The starting design was a nanobody directed at an ankyrin repeat domain-containing protein from Pseudoalteromonas. All structures and outcomes described here were computed, and no binding was measured.

Target: MNISGKTELMLSIENLNLDKIKQFIYSEYKSLAIDDEMFKKDSTGRSAIYYAALRGDEDIIWFLLSLLPGTGIFCKRGQLLESKDNQGLTPEEFAQVNGNDKIYKLLCSERMRIEFFE

Starting design: QVQLVESGGGLVQAGGSLRLSCAASGITFDDYNMAWYRQDPGKQRALVARIISDEFKFYDDSVKGRFTISRDNAKNTVHLQMNSLKPEDTAVYYCNAISFKNGREYWGQGTQVTVSS

In silico complex, binder last:
């Protein structure tokens, strides 16, 4: 973990295309540690999904969400989408304030699906 | 219509083996991360094993070395070979599929595994 608290997963999402992000995840994780890794936060309280939200790439977002179950009101995907950074922003709010309106709508719709629909 | 159908559950003595199978229809199987979960009464479903490819298999520590997950993309099936079974492995086992292209998720109806001492 570096000075900013960035994990290797966060760095891969920040710097690599989807195919290389997939290769990194497949090569580096051989246990259930990927679930835990998705929830680790940097020094600003941001997990890997925030880095994807900043990138504005829908395919990266869906790939990351597919690593977590998305059925049930208390599912891990729902917990991730409701988490807040140190400024109190959820991933969808972070996307919105950074001008990534497509990602804001994607994350908002998925959070609402989990909360209100099965 | 998407269906995941589990089979191979049953009653077995401790130390025995079972092989669970999950047959998938109505999906492009290669686009899905496949997993097995198990659930004790009154508890949340817990991940037992996940398979993305033959080289990327993930196991809960409690089953590592005893269970093996595998997939056959030609037959649209995923399997869980369960060896050295213990009474604490008694649970309903569920097949799970999550698309890594659009996040869609499907669950099977579950198959009961009961391990007697």
């Amino acid at each position: 973990m570096n000075i900013s608290g960035k994990t290797e997963l966060m760095l891969s999402i920040e710097n690599l295309n989807l195919d290389k992000i997939k290769q990194f995840i497949y090569s580096e994780y051989k246990s259930l540690a990927i679930d835990d890794e998705m929830f680790k936060k940097d020094s600003t309280g941001r997990s890997a999904i925030y880095y994807a939200a900043l990138r504005g790439d829908e395919d990266i977002i869906w790939f990351l969400l597919s690593l977590l179950p998305g059925t049930g009101i208390f599912c891990k995907r729902g917990q991730l989408l409701e988490s807040k950074d140190n400024q109190g922003l959820t991933p969808e709010e972070f996307a919105q304030v950074n001008g990534n309106d497509k990602i804001y709508k994607l994350l908002c719709s998925e959070r609402m699906r989990i909360e209100f629909f099965e | 219509q998407v269906q995941l159908v589990e089979s191979g559950g049953g009653l077995v003595q401790a130390g025995g083996s079972l092989r669970l199978s999950c047959a998938a229809s109505g999906i492009t199987f290669d686009d899905y991360n496949m997993a097995w979960y198990r659930q004790d009464p009154g508890k949340q479903r817990a991940l037992v094993a996940r398979i993305i490819s033959d080289e990327f298999k993930f196991y809960d520590d409690s089953v590592k070395g005893r269970f093996t997950i595998s997939r056959d993309n030609a037959k649209n099936t995923v399997h869980l070979q369960m060896n050295s079974l213990k009474p604490e492995d008694t649970a309903v086992y569920y097949c799970n599929a999550i698309s890594f292209k659009n996040g869609r998720e499907y669950w099977g109806q579950g198959t009961q595994v009961t391990v007697s001492s």

Residues are numbered sequentially along each chain, not by an antibody scheme. The binder's CDR2 lay against the target's Tyr26 (through Ile52 and Phe56) and Lys30 to Leu32 (through Phe58). In CDR3, Ile98 met target Ser66 and Pro69, Phe100 met Phe63, and Gly103 made a backbone hydrogen bond to Arg77. Binder Glu105 hydrogen-bonded to the target's Gly70–Thr71 loop. Framework residues Tyr37, Leu47 and Trp107 rested on target Pro69, Leu32 and Thr71, respectively.

## Variant 1

With tyrosine in place of Lys57 (CDR2) and valine in place of Asn102 (CDR3), the binder was predicted to bind worse. Lys57 had lacked a steady contact, and Asn102 had only grazed target Trp62. The variant could not be placed reliably, and these sparse contacts did not explain why.

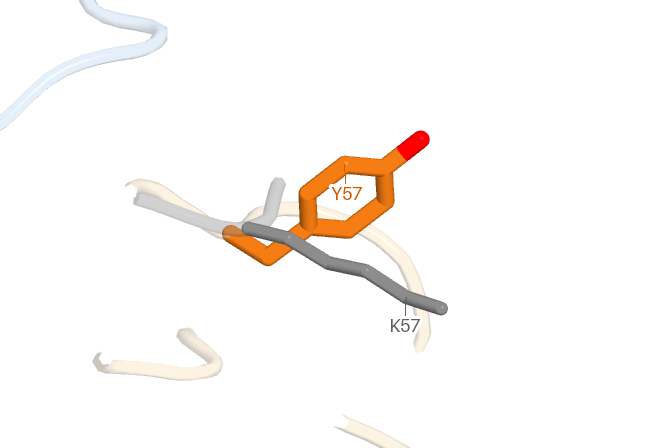
Tyrosine in place of Lys57, overlaid on the earlier pose with no target residue near enough to draw; close-ups show old side chains in gray, new ones in orange and target residues in blue. The close-ups each come from a single predicted structure, whose polar contacts are dashed; the text counts only contacts that most of the models share.

## Variant 2

Alanine in place of Phe56 and threonine in place of Lys57 were predicted to stabilize the complex. Phe56 had contacted target Tyr26, whereas Ala56 met both Tyr26 and Tyr29, and Thr57 brushed Tyr29 and Lys30. Smaller side chains may have let CDR2 settle closer to this helix. Both mutations were carried forward.

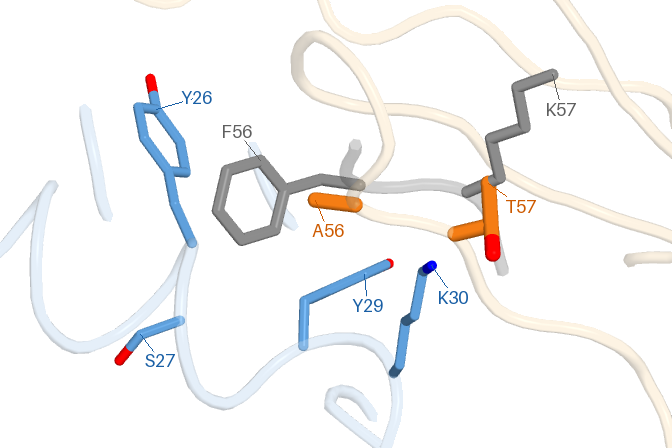
Alanine in place of Phe56 and threonine in place of Lys57, with target Tyr26, Tyr29 and Lys30.

## Variant 3

For arginine in place of Ile52 and isoleucine in place of Glu105, the predicted effect was strongly negative, and the pose became uncertain. Ile52 had rested against target Tyr26 and Tyr29, and Glu105 had hydrogen-bonded to Gly70 and Thr71. Either a charge at the aromatic patch or the loss of a hydrogen-bond acceptor could have been responsible.

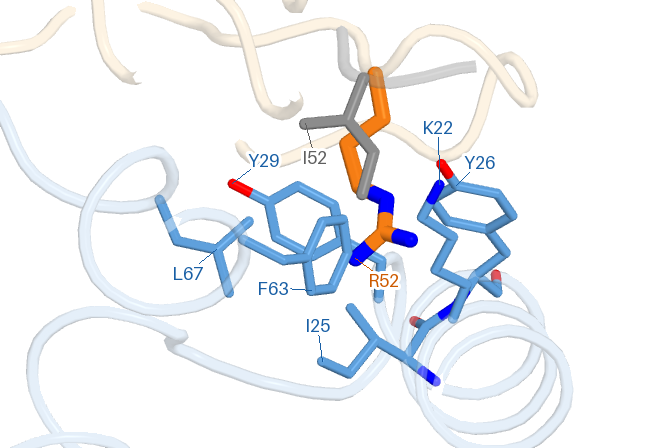
Arginine in place of Ile52, overlaid on the earlier pose near target Tyr26, Tyr29 and Phe63.

## Variant 4

Phenylalanine in place of Thr57 and tyrosine in place of Phe100 were predicted to destabilize the complex. Phe57 reached target Ile25, Tyr29 and Ile34, while Tyr100 kept the Phe63 contact and added Lys22 and a backbone hydrogen bond to Phe63. However, binder Asn33 lost its hydrogen bond to target Ser66, and binder Phe58 left Tyr29. The larger groups may have shifted the binder.

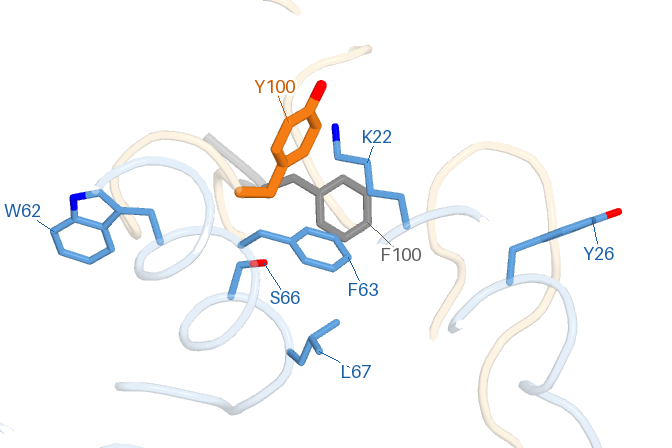
Tyrosine in place of Phe100, with target Lys22, Phe63 and Ser66.

## Variant 5

A binder with arginine in place of Ser99 and leucine in place of Glu105 was predicted to bind far worse, and had no dependable pose. Ser99 had only skimmed target Ser66. Leucine, like isoleucine, cannot reproduce the glutamate side chain's hydrogen bonds, a plausible cause, although arginine may also have contributed.

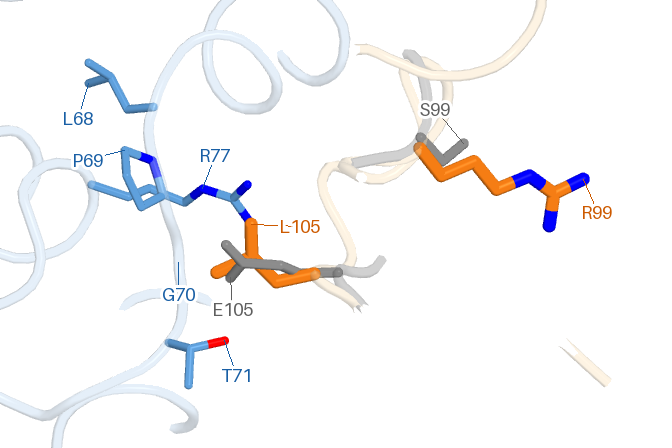
Leucine in place of Glu105 and arginine in place of Ser99, overlaid on the earlier pose near target Gly70, Thr71 and Arg77.

## Variant 6

Tryptophan in place of Glu55 and methionine in place of Asn102 had a large negative predicted effect. The original residues had lightly touched target Lys30 and Trp62, respectively. With no reliable pose for the variant, the cause remained unclear.

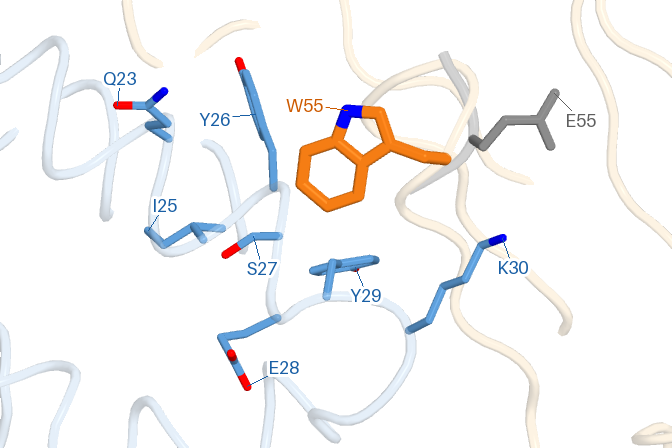
Tryptophan in place of Glu55, overlaid on the earlier pose near target Tyr26, Tyr29 and Lys30.

## Variant 7

Phenylalanine in place of Lys101 was predicted to bind worse. Lysine had grazed target Trp62, and the ring made only glancing contact with Trp62 and Lys22. The mutation probably left a hydrophobic group largely exposed.

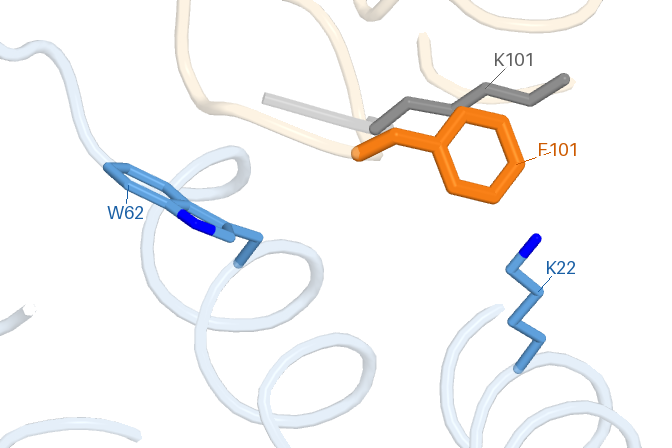
Phenylalanine in place of Lys101, with target Lys22 and Trp62.

## Variant 8

The predicted effect of valine in place of Ile52 was negative. Isoleucine had lain against target Tyr26 and Tyr29, but valine met Phe63 and Leu67 instead. The extra carbon of isoleucine appeared to help it bridge the tyrosines.

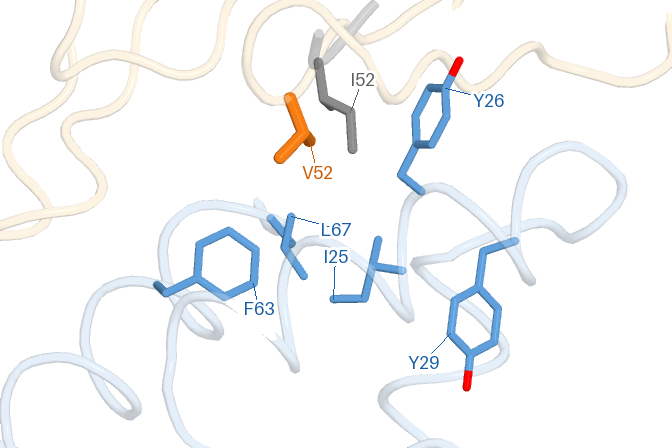
Valine in place of Ile52, with target Tyr26, Tyr29, Phe63 and Leu67.

## Variant 9

Tryptophan in place of Asn33 (CDR1) and arginine in place of Phe100 were predicted to destabilize the complex severely, leaving its arrangement in doubt. Asn33 had hydrogen-bonded to the backbone of target Ser66, and Phe100 had rested on Phe63. A bulky ring might not fit the first site, nor a charge the second.

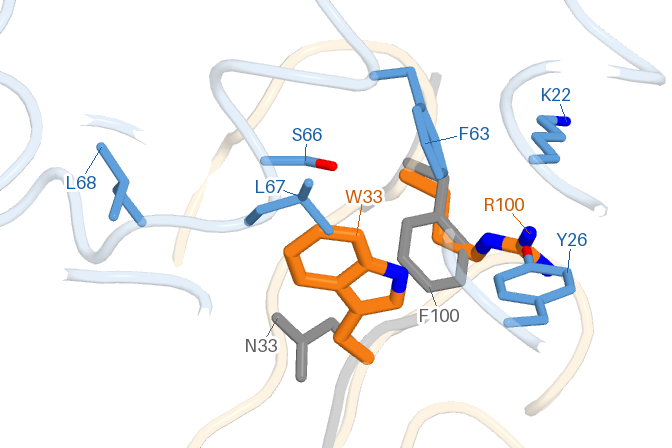
Arginine in place of Phe100 and tryptophan in place of Asn33, overlaid on the earlier pose near target Phe63 and Ser66.

## Variant 10

With glutamate in place of Asn33 and valine in place of Ser53, the binder was predicted to bind much worse and could not be positioned with confidence. Unlike asparagine, a glutamate side chain cannot donate a hydrogen bond to the target's Ser66 backbone. Ser53 had contacted target Tyr26, so either mutation could have mattered.

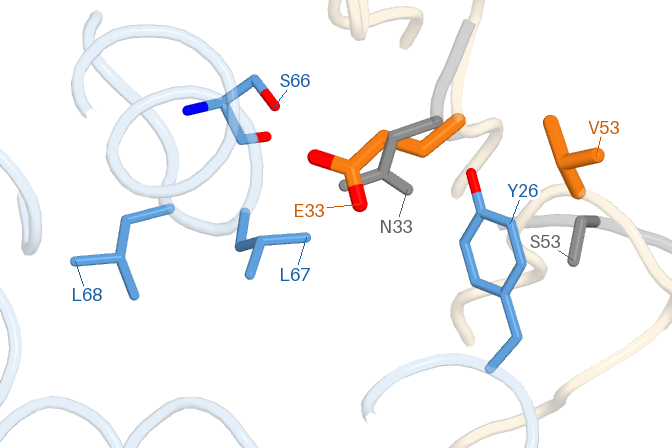
Glutamate in place of Asn33 and valine in place of Ser53, overlaid on the earlier pose near target Tyr26 and Ser66.

## Variant 11

Serine in place of Phe100 and arginine in place of Lys101 had a positive predicted effect. Ser100 traded the ring's packing against target Phe63 for a hydrogen bond between their backbones, while Arg101 grazed Trp62 as lysine had. Tyr100 had formed that bond too, so it was unlikely to be the whole explanation. Both mutations joined the best design so far.

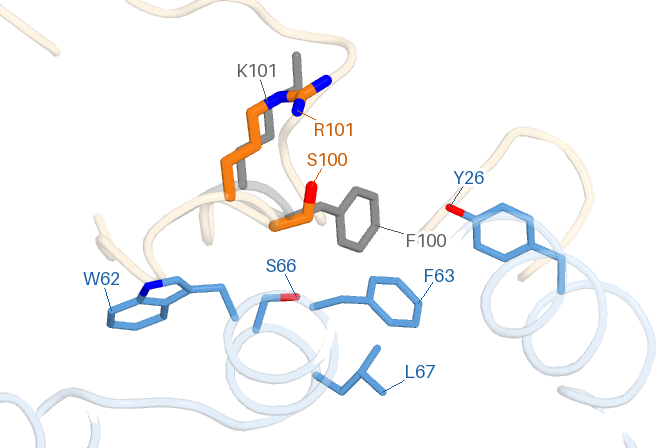
Serine in place of Phe100 and arginine in place of Lys101, with target Trp62 and Phe63.

## Variant 12

Valine in place of Ser53 and phenylalanine in place of Ala56 were predicted to bind far worse. Position 53 lost its light contact with target Tyr26, while position 56 still met that residue. Binder Leu47, Arg50 and Phe58 gained contacts with target Leu32, Leu67 and Ser31, respectively, suggesting a drift toward the starting arrangement.

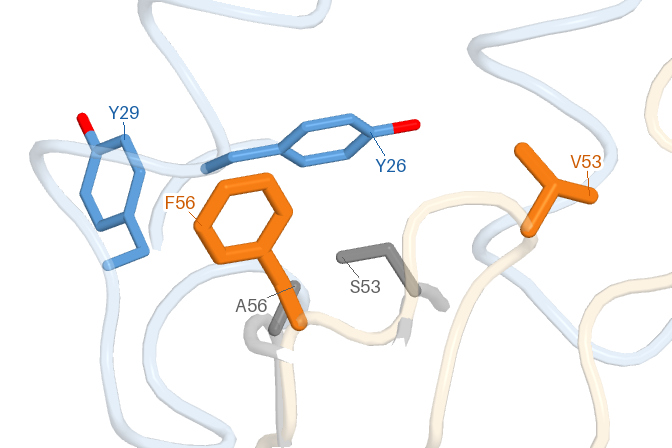
Phenylalanine in place of Ala56 and valine in place of Ser53, with target Tyr26 and Tyr29.

## Variant 13

For phenylalanine in place of Ala56 and serine in place of Asn102, the predicted effect was strongly negative. Their contacts, with target Tyr26 and Trp62 respectively, were unchanged, but binder Phe58 again met target Ser31. Phe56, shared with the preceding variant, was the likelier cause, though it was never tested alone.

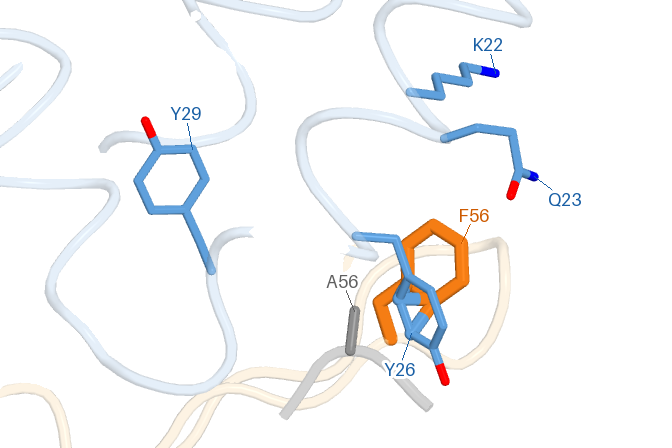
Phenylalanine in place of Ala56, with target Tyr26 and Tyr29.

## Variant 14

Threonine in place of Ser53 was predicted to stabilize the complex and was carried forward. A slight touch on target Tyr26 became full packing, and binder Ile52 regained contact with Tyr29. Threonine adds a methyl group while keeping the hydroxyl that valine lacks, and both features may have mattered.

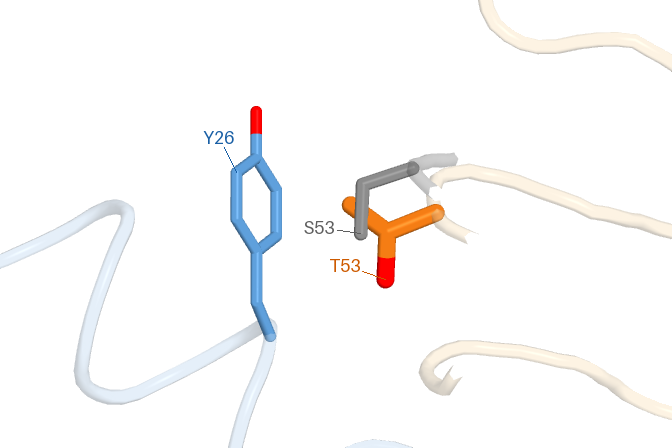
Threonine in place of Ser53, with target Tyr26.

## Variant 15

Tyrosine in place of Gly103 was predicted to bind much worse than the best design so far, with no trustworthy pose. The glycine backbone had hydrogen-bonded to target Arg77. A large side chain probably crowded this close approach or disturbed a loop shape that depended on glycine.

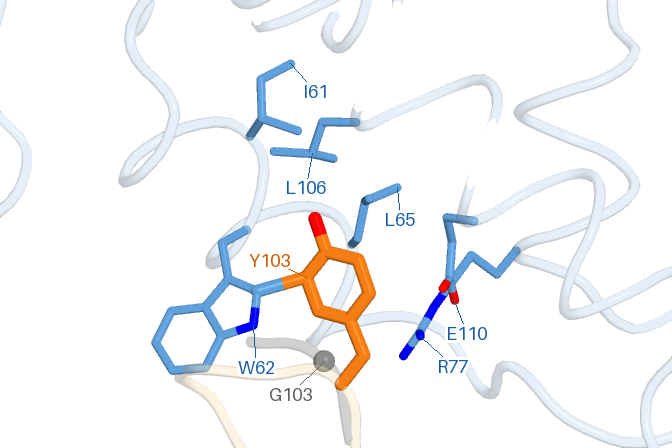
Tyrosine in place of Gly103, overlaid on the earlier pose near target Trp62, Leu65 and Arg77.

## Variant 16

Alanine in place of Thr57 and serine in place of Asn102 were predicted to destabilize the complex. Position 57 still brushed target Lys30 but no longer Tyr29, and position 102 still grazed Trp62. Binder Trp107 lost a hydrogen bond to target Thr71, which may have contributed.

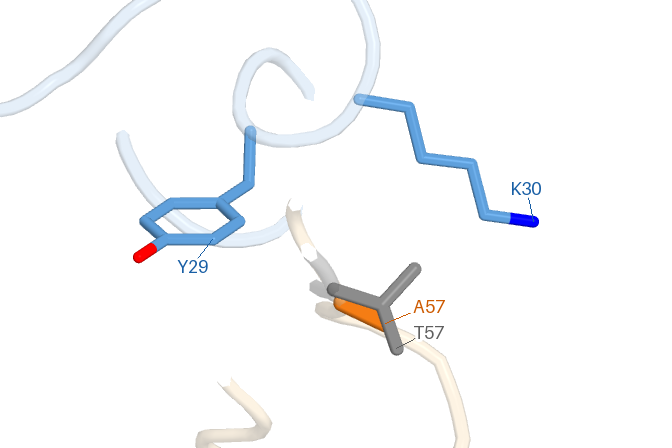
Alanine in place of Thr57, with target Tyr29 and Lys30.

## Variant 17

With isoleucine in place of Phe58 and histidine in place of Asn102, the predicted effect was negative. Ile58 met target Tyr29 more fully than phenylalanine had, and His102 skimmed Trp62 as asparagine had. These contacts did not account for the result.

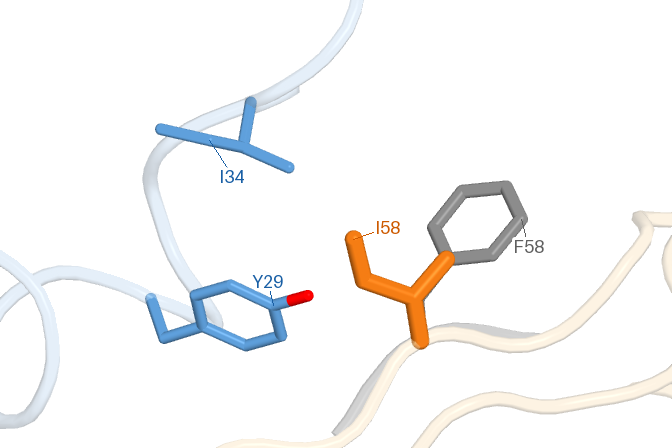
Isoleucine in place of Phe58, with target Tyr29 and Ile34.

## The resulting design

Variant 14 was the best overall, combining Thr53, Ala56, Thr57, Ser100 and Arg101. It was predicted to bind far better than the starting design, with moderate confidence in the modelled interface.

Final design: QVQLVESGGGLVQAGGSLRLSCAASGITFDDYNMAWYRQDPGKQRALVARIITDEATFYDDSVKGRFTISRDNAKNTVHLQMNSLKPEDTAVYYCNAISSRNGREYWGQGTQVTVSS

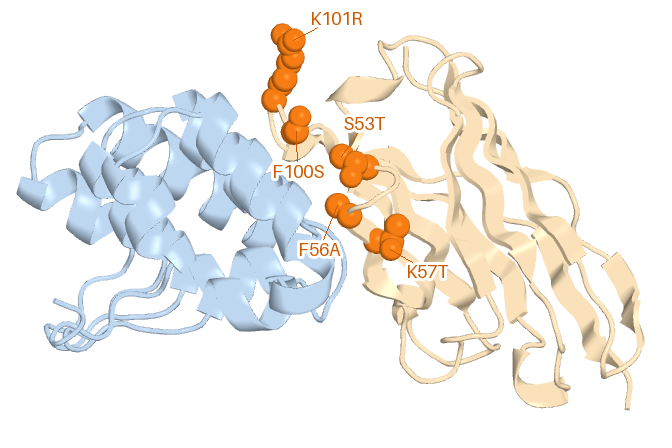
The final complex, with the target in pale blue, the binder in pale orange and side chains that differ from the start as orange spheres.

Against the target's Tyr26 and Tyr29, the predictions favored compact binder side chains: isoleucine at 52, threonine at 53 and alanine at 56, with threonine alongside at 57. Along the target's Phe63–Ser66 helix, they favored the hydrogen bonds of binder Asn33 and the Ser100 backbone, with Ile98 providing nonpolar contact. Binder Gly103 allowed a backbone approach to target Arg77, while Glu105 and Trp107 supplied hydrogen bonds to the target's Gly70–Thr71 loop. At binder position 101, a basic residue was preferred to phenylalanine.

The clearest mutations to avoid, each tested alone, were valine at 52, phenylalanine at 101 and especially tyrosine at 103. Paired mutations also argued, less directly, against valine at 53, aromatic rings at 56 or 57, aliphatic residues at 105, and replacing Asn33 or Asn102. Overall, the predictions favored a close fit and preserved hydrogen bonds over added bulk.